Nanobody designs against a ParB N-terminal domain-containing protein

The target, a ParB N-terminal domain-containing protein from Candidatus Micrarchaeota: MRFHIVCISELKGHEFPEQSRVDELERDLRKRGTLLKPIVADRGTKVILDGHCRCDALRRLGCSKVAVRFVDYSSGEIEVRRWSGGEITKEEVLEAGMRGILMKPKTSKHMIIRDGRRLHISRICRNEHIPLAKLS

The starting nanobody, numbered sequentially along its chain: QVQLQESGGGLVQAGGSLRLSCAASGSIFSSNSVGWYRQAPGKEREFVAAITPGGNTAYADSVKGRFTISRDNAKNTVYLQMNSLKPEDTAVYYCAVASPYSGVIDYWGQGTQVTVSS

Folding the sequences together gives this model.
């Protein structure tokens, strides 16, 4: 499946980024010079499902763009839960993103069903090694 | 060009209270979520609390019930009321303004020191 290079400003976040993770990602990106994998967002709404911290790290490095794999978030193969345990719905995630109501870091965890197994949604992305120069 | 100015930090005894303020030049707070982060010496910067333009709030577990974030739209200012302060709350507190769409942090304040003595 394809990824697209889009402006970060076209995407809608639903969580504040966790700054300790952003620090790690910034160091990694600076050292390697590439974004390993696309982030994941809903095709219809542009709400980020996985990648808030990578977007923040890229912006720190002066990039305006990110590689995104778009999915159909309405698909029954995609599930969301709270990292803390307890429930959160896709509707709550979409409402947060569409209305700019940013949740605290590490609120939602997105999973995808593949061959009867629940995997973190990032597993749909391959290592693409996108040069930071393409993300300026 | 947005400038953020934090104030209200200082030295306080454990169990005491402080009120931090974050004032912005311009009307940025009417359309942007505002967060407070803190960084203790030798530690990573961590999320403390946030408030959206619509008034929804979020708190880190370590401060929930003790800290209250609020906004005054007329003054273009966000406040962090910190009650029942503990020595582990000692840190530089930073105001942060998130992009209204992507949620990346567009602006950081300079920070204000909070020191809680035992």
């Amino acid at each position: 499946m394809r990824f697209h290079i889009v402006c970060i400003s076209e995407l809608k976040g639903h969580e504040f980024p966790e700054q300790s993770r952003v620090d790690e990602l910034e160091r990694d990106l600076r050292k390697r010079g590439t974004l390993l994998k696309p982030i994941v967002a809903d095709r219809g709404t542009k709400v980020i499902l996985d990648g808030h911290c990578r977007c923040d790290a890229l912006r720190r490095l002066g990039c305006s763009k990110v590689a995104v794999r778009f999915v159909d978030y309405s698909s029954g193969e995609i599930e969301v839960r709270r990292w803390s345990g307890g429930e959160i719905t896709k509707e709550e995630v979409l409402e947060a993103g569409m209305r700019g109501i940013l949740m605290k870091p590490k609120t939602s965890k997105h999973m995808i069903i593949r061959d009867g197994r629940r995997l973190h949604i990032s597993r749909i992305c391959r290592n693409e090694h996108i040069p930071l120069a393409k993300l300026s | 060009q947005v400038q953020l100015q934090e104030s209200g930090g200082g030295l306080v005894q454990a169990g005491g209270s402080l009120r931090l303020s974050c004032a912005a030049s311009g009307s940025i707070f009417s359309s942007n979520s505002v967060g407070w982060y803190r960084q203790a010496p030798g530690k990573e910067r961590e999320f403390v609390a946030a408030i959206t333009p619509g008034g929804n709030t979020a708190y880190a577990d370590s401060v929930k019930g003790r800290f209250t974030i609020s906004r005054d739209n007329a003054k273009n200012t966000v406040y962090l009321q910190m009650n029942s302060l503990k020595p582990e709350d000692t840190a530089v507190y930073y105001c942060a303004v998130a992009s209204p769409y992507s949620g990346v942090i567009d602006y950081w304040g300079q920070g204000t020191q909070v020191t809680v003595s035992s």

The structures and binding effects described here may be plausible, but all are computed predictions rather than measurements.

1. In the starting binder, G54 in CDR2 has no steady target contact, while Y101 in CDR3 forms a backbone-to-backbone hydrogen bond with target G13. What is the net effect of G54V/Y101S on binding? Prediction: A large net gain. V54 rests against target I101, and S101 keeps the G13 bond while also bonding to the backbone of target S9. The added hydrophobic contact, the new bond or both may be responsible. This design becomes the current lead.

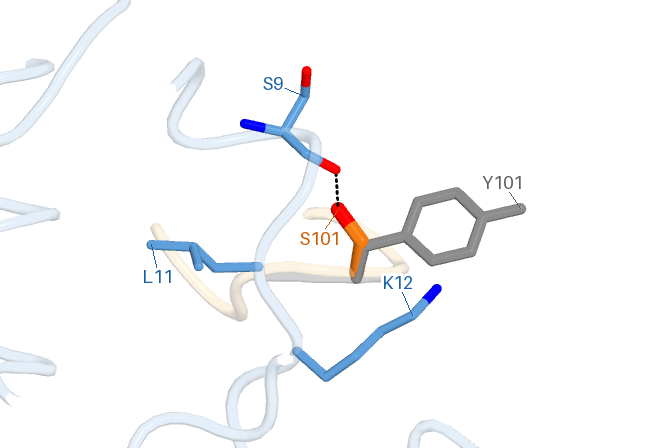
Y101S near target S9, L11 and K12, with the old side chain in gray, the new one in orange and target residues in blue. In every panel, a dashed line is a polar contact in that particular model; the text counts only contacts that most of the models share.

2. The binder's S33, in CDR1, lies against target F16 and L102. What is the call on S33N: keep, cut or indifferent? Prediction: Keep; binding improves. N33 retains those contacts and hydrogen-bonds to the backbone of target G100 and L102. Elsewhere, binder Y59 gains a backbone bond to target K104, while binder N56 and A98 lose their contacts. The amide probably reaches loop backbone groups that serine cannot. S33N joins the current lead.

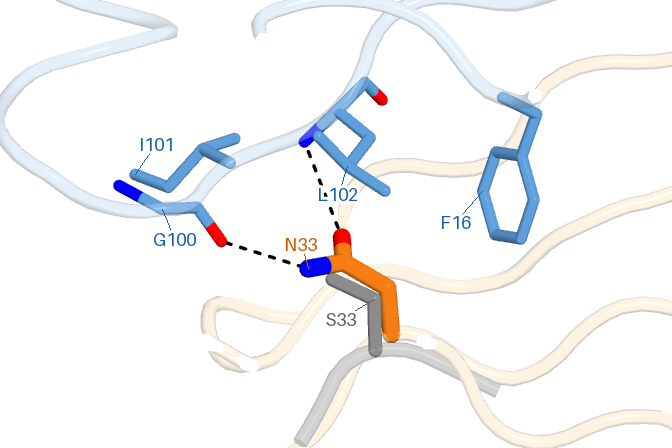
S33N with target F16, G100, I101 and L102.

3. D106, in the binder's CDR3, has no consistent target contact in the current lead. Does binding go down after D106I? Prediction: No, it stays about level. I106 only grazes target R59, apparently burying too little hydrophobic surface to matter. The lead keeps D106.

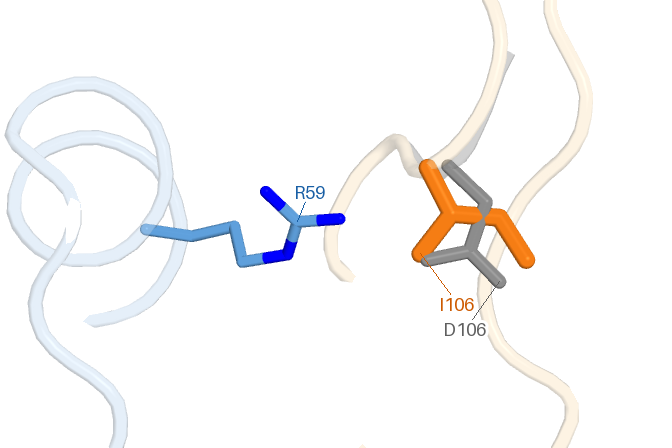
D106I beside target R59.

4. Binder N33 touches target F16 and L102 and bonds to the backbone of G100 and L102. In CDR3, S102 touches target I8 and pairs backbones with L11. How should N33H/S102H bind relative to the current lead? Prediction: Likely impaired. The histidines keep only the F16 and I8 contacts, and binder Y37 loses its bond to the target P17 backbone. Binder R45 gains a salt bridge to target D23 but also nears the like-charged R60. Lost hydrogen bonds may explain the decline, though neither replacement can be singled out, and both are dropped.

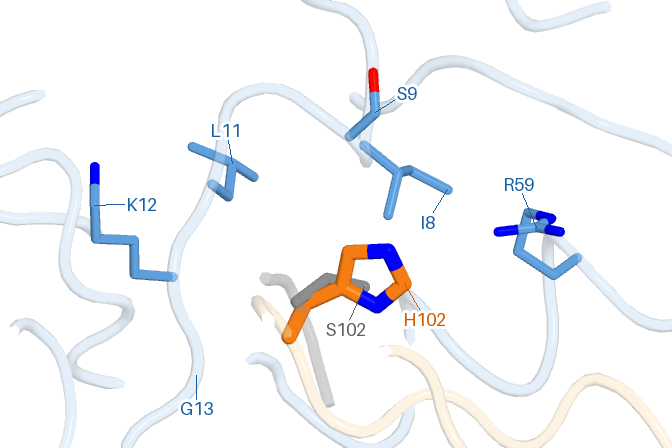
S102H among target I8, S9, L11, K12, G13 and R59.

5. The binder's T52, in CDR2, rests on target I101. What is the net effect of T52S? Prediction: A net gain in binding. S52 still touches I101, binder N56 returns to that residue, and framework Y37 now meets target F16, although binder Y59 loses its bond to target K104. Removing a methyl group may let the neighbors settle closer. T52S is carried into the current lead.

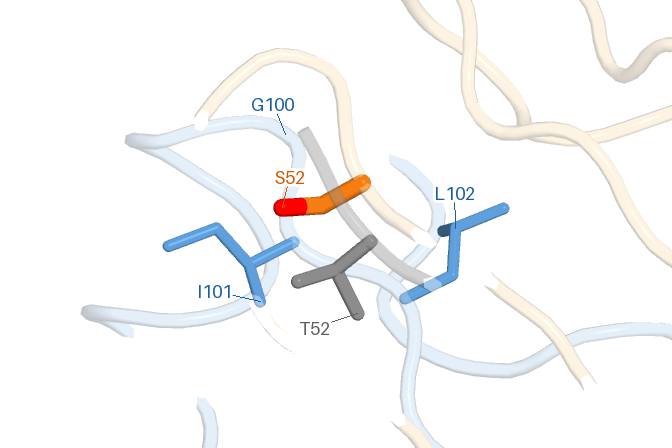
T52S next to target G100, I101 and L102.

6. In the current lead, A98 of CDR3 sits against target F16. Keep, cut or indifferent on A98N? Prediction: Cut; binding worsens sharply. N98 still touches F16, but binder Y37 loses that ring, and binder N33 loses both its packing and its hydrogen bond with target L102. A larger, polar group probably crowds the hydrophobic cluster around F16.

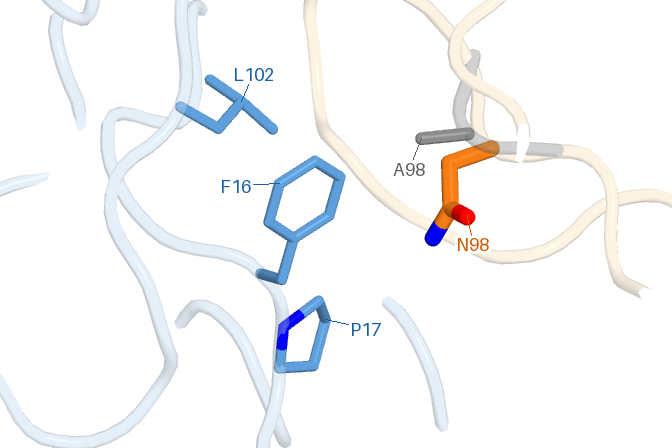
A98N with target F16, P17 and L102.

7. Binder Y59, in CDR2, now only brushes target K104. Does Y59F lower binding? Prediction: No, it stays about level. F59 brushes K104 just as lightly, which suggests that the tyrosine hydroxyl contributes little here. The current lead retains Y59.

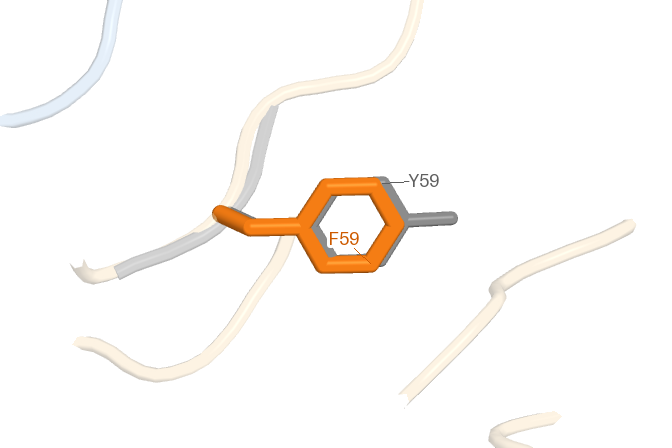
Y59F, with no target residue close enough to be drawn.

8. The binder's S102 lies against target I8 and shares a backbone hydrogen bond with L11. What is the expected outcome of S102R relative to the current lead? Prediction: Likely much impaired. R102 gives up both interactions, touches target S9 instead and brings its positive charge near target R59. Binder S101 also loses its bond to S9, and binder E44 nears the acidic target D23. Bulk and repulsion probably unseat this stretch of CDR3, so S102 stays.

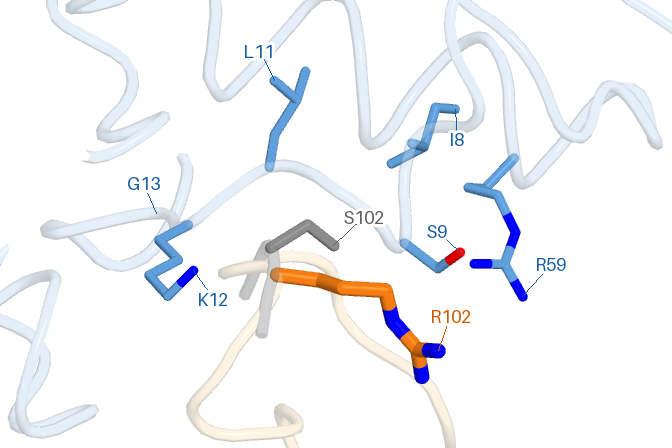
S102R among target I8, S9, L11, K12, G13 and R59.

9. Binder N33 combines contact with target F16 and L102 with bonds to the G100 and L102 backbone. What net effect does N33M have? Prediction: A net loss in binding. M33 touches target F16, I101 and L102, but its side chain cannot make those bonds, and binder V54 leaves I101. Hydrophobic contact seems a poor substitute for the amide's polar pairing. The lead keeps N33.

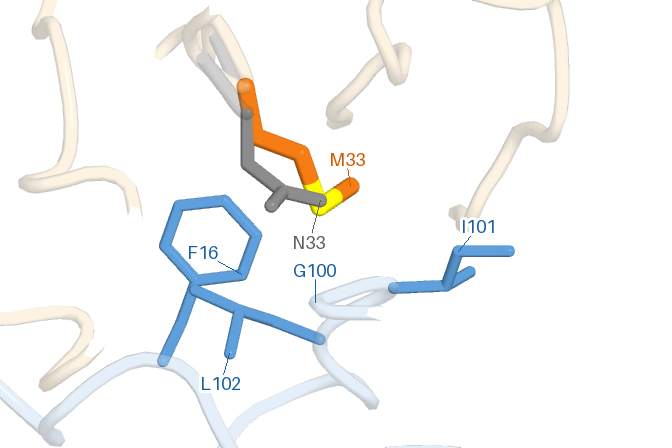
N33M with target F16, G100, I101 and L102.

10. S52 in the binder's CDR2 touches target I101. Is S52R a keep, a cut or a matter of indifference? Prediction: Cut; binding worsens. R52 holds I101 and bonds to the target L102 backbone, and binder Y59 regains its bond to target K104. However, binder Y37 and I105 lose target F16, and binder N56 loses I101. The long side chain seems to disturb more packing than the added bonds repay.

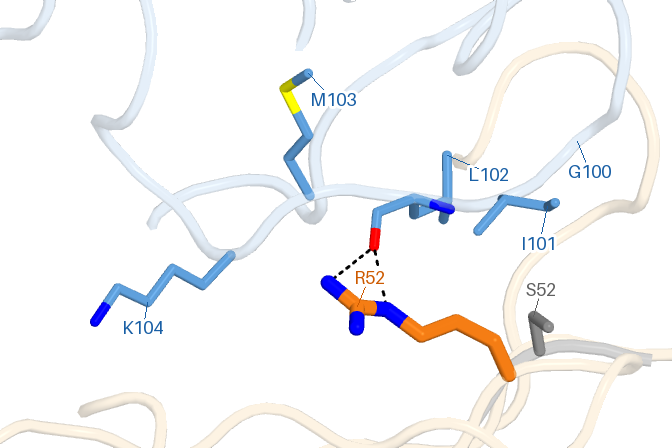
S52R beside target G100, I101, L102, M103 and K104.

11. In the current lead, binder D106 now forms a salt bridge with target R59. Does binding drop with D106A? Prediction: Yes, it goes down. A106 has no lasting target contact. Losing the charge pair may contribute, but this design alone cannot separate that from an effect on the CDR3 loop itself. D106 is retained.

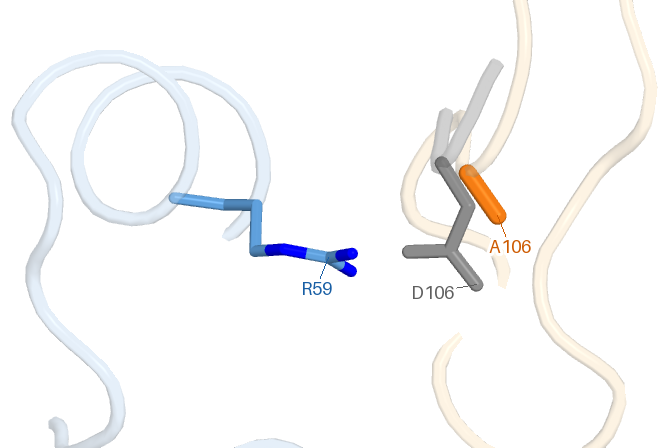
D106A beside target R59.

12. The binder's N33 sits by target F16 and L102, hydrogen-bonded to the G100 and L102 backbone. How should N33D compare with the current lead? Prediction: Likely much impaired. No reliable bound arrangement emerges, so new contacts cannot be described. Aspartate has nearly the shape of asparagine, but it lacks a side-chain hydrogen-bond donor and would probably bury a charge beside hydrophobic residues and backbone carbonyls. N33 stays.

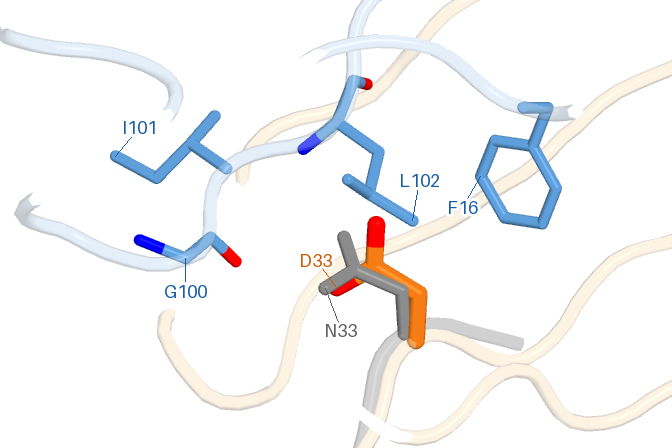
N33D laid onto the current lead's pose, with target F16, G100, I101 and L102.

13. Binder S52 rests against the hydrophobic target I101. What is the net effect of S52I? Prediction: A large net loss in binding. I52 still meets I101, but binder N56 no longer does, binder Y37 leaves target F16, and binder N33 loses its bond to target L102. With threonine, arginine and isoleucine all trailing serine, space at this position appears tight. The lead keeps S52.

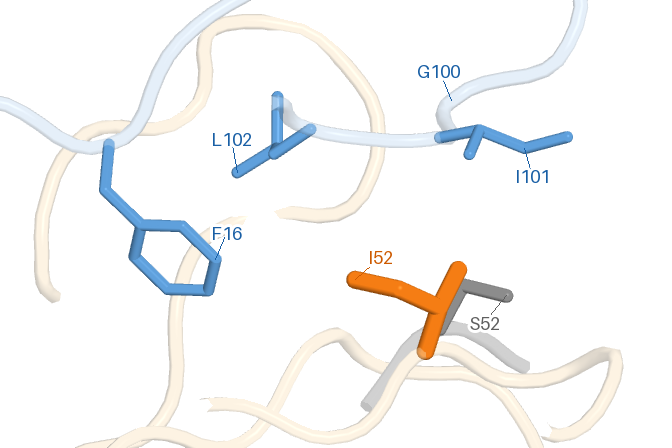
S52I with target F16, G100, I101 and L102.

14. The binder's V34, in CDR1, skims target F16, and V104, in CDR3, lies on C55, D56 and R59 of a target helix. What is the call on V34Y/V104H? Prediction: Cut; binding worsens. Y34 still only skims F16, while H104 keeps D56 and R59 and bonds to R59 but loses C55. Binder S102 comes away from target I8 and L11, and binder S101 trades its bond to target S9 for simple contact. CDR3 may be displaced, but either replacement could be the cause.

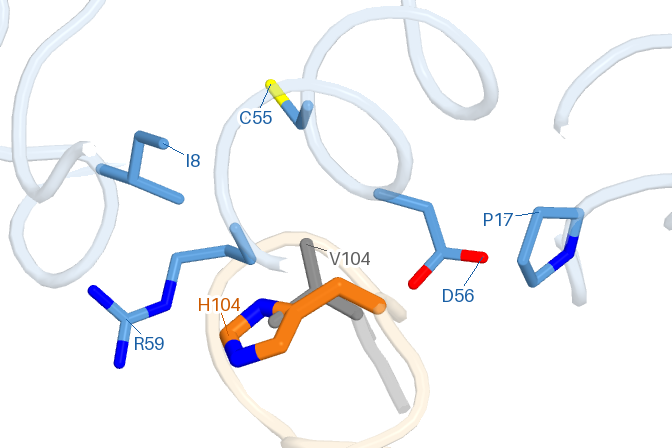
V104H among target I8, P17, C55, D56 and R59.

15. G35, in the binder's CDR1, makes only glancing contact with target F16. Does binding go down after G35S? Prediction: Yes, steeply. S35 presses on F16, but binder Y37 loses that ring, and the bonds from binder N33 to target L102 and binder S101 to target S9 disappear. Even a small side chain seems to take up room that F16 needs, so the glycine stays.

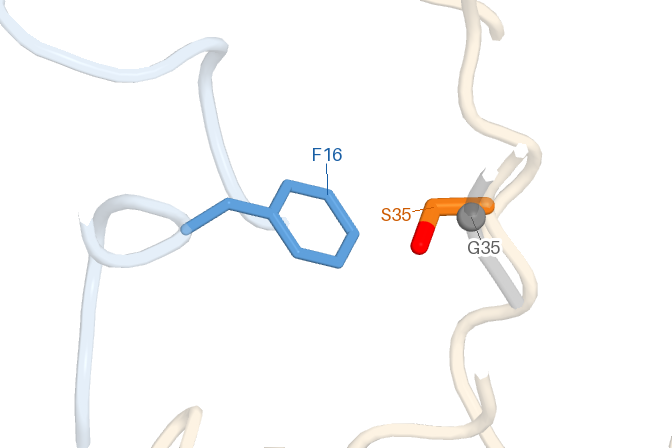
G35S against target F16.

16. Binder I105, in CDR3, lies against target F16 and P17, with its backbone hydrogen-bonded to target D56. What is expected of I105K relative to the current lead? Prediction: Binding is likely much impaired. The complex cannot be placed with confidence, leaving no contacts to interpret. Although target D56 is acidic, lysine probably sacrifices a hydrophobic fit and puts charge against the F16 and P17 rings. I105 is retained.

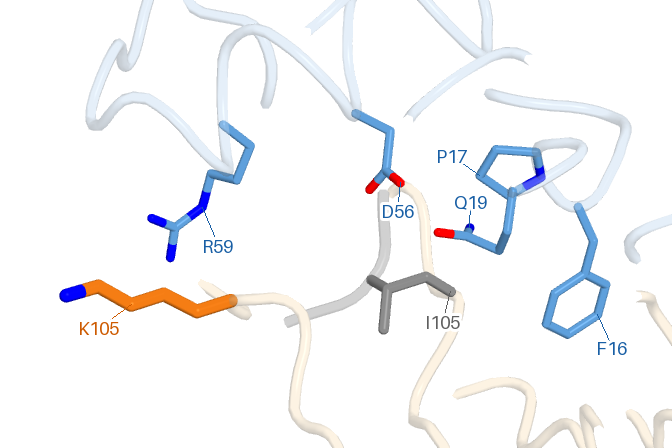
I105K laid onto the current lead's pose, with target F16, P17, Q19, D56 and R59.

17. G103, in the binder's CDR3, lightly brushes target P17 and L102. What net effect does G103L have? Prediction: A large net loss in binding. L103 reaches target I8, L11, K12, G13, I48 and C55, and binder P100 meets target G100. Yet binder S101 loses its bonds to target S9 and G13, and binder S102 leaves I8. Leucine probably wins its contacts by distorting a loop that relies on glycine's small size or flexibility. G103 stays.

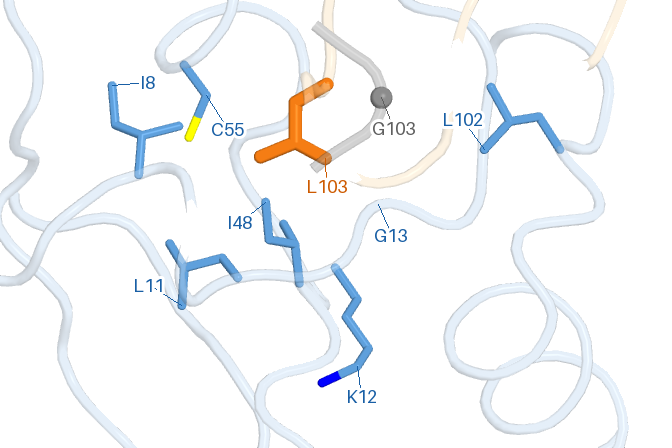
G103L among target I8, L11, K12, G13, I48, C55 and L102.

18. Binder D106 is salt-bridged to target R59. Keep, cut or indifferent on D106E? Prediction: Indifferent; binding is about flat. E106 keeps the negative charge but makes no steady target contact. The bridge itself therefore seems dispensable, and the contacts do not explain why alanine fares worse when glutamate, and isoleucine in an earlier lead, are tolerated. D106 remains.

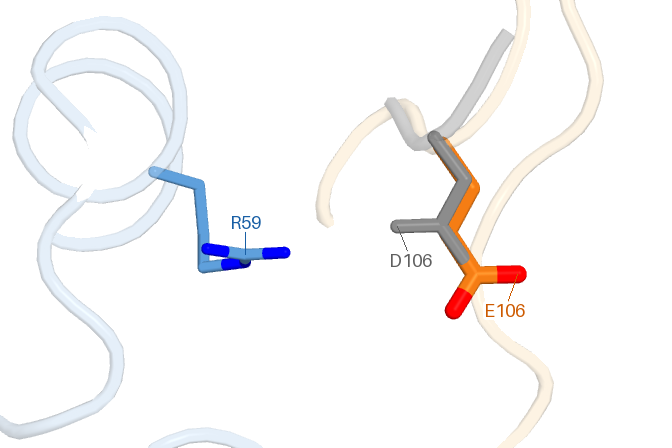
D106E beside target R59.

The best design overall is design 5, carrying S33N/T52S/G54V/Y101S. Its modelled interface is confident, and it is predicted to bind far better than the starting nanobody.

Its sequence: QVQLQESGGGLVQAGGSLRLSCAASGSIFSSNNVGWYRQAPGKEREFVAAISPVGNTAYADSVKGRFTISRDNAKNTVYLQMNSLKPEDTAVYYCAVASPSSGVIDYWGQGTQVTVSS

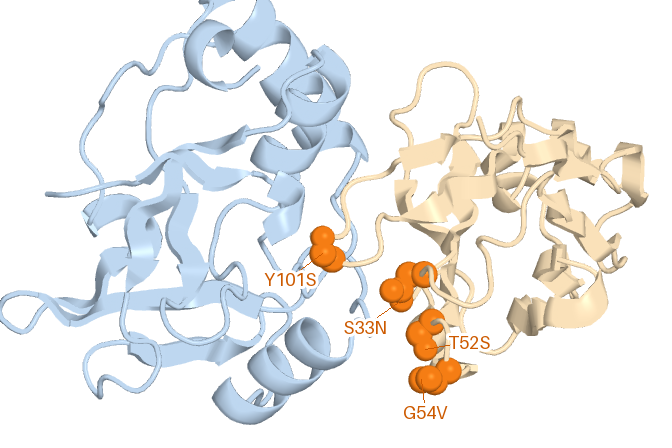
The whole final complex, with the target in pale blue, the binder in pale orange and the side chains that differ from the start as orange spheres.

What does this target want from a binder? The predictions favor a close fit around target F16, supplied by binder N33, Y37, F47, A50, A98 and I105. Position 105 appears to need a hydrophobic side chain, 98 a small one and 35 none at all. Along target G100 to L102, they favor a neutral amide at binder 33 to bond with the backbone, and a small serine at 52, with V54 and N56 sharing target I101.

In CDR3, the favored arrangement has S101 and S102 bonding to the backbone of target S9, L11 and G13, a glycine at 103, and V104 against the target's C55 to R59 helix. V54 and S101 arrive together, as do V34Y and V104H, so their separate effects remain unknown. Binder D61 pairs with target K104 but is untested, whereas binder positions 59 and 106 tolerate conservative replacements.

The predictions argue against charge at binder 33 or 105, arginine at 102, alanine at 106, and added bulk at 35, 52, 98 or 103. New contacts tend not to help when they cost the existing backbone hydrogen bonds or the packing around target F16.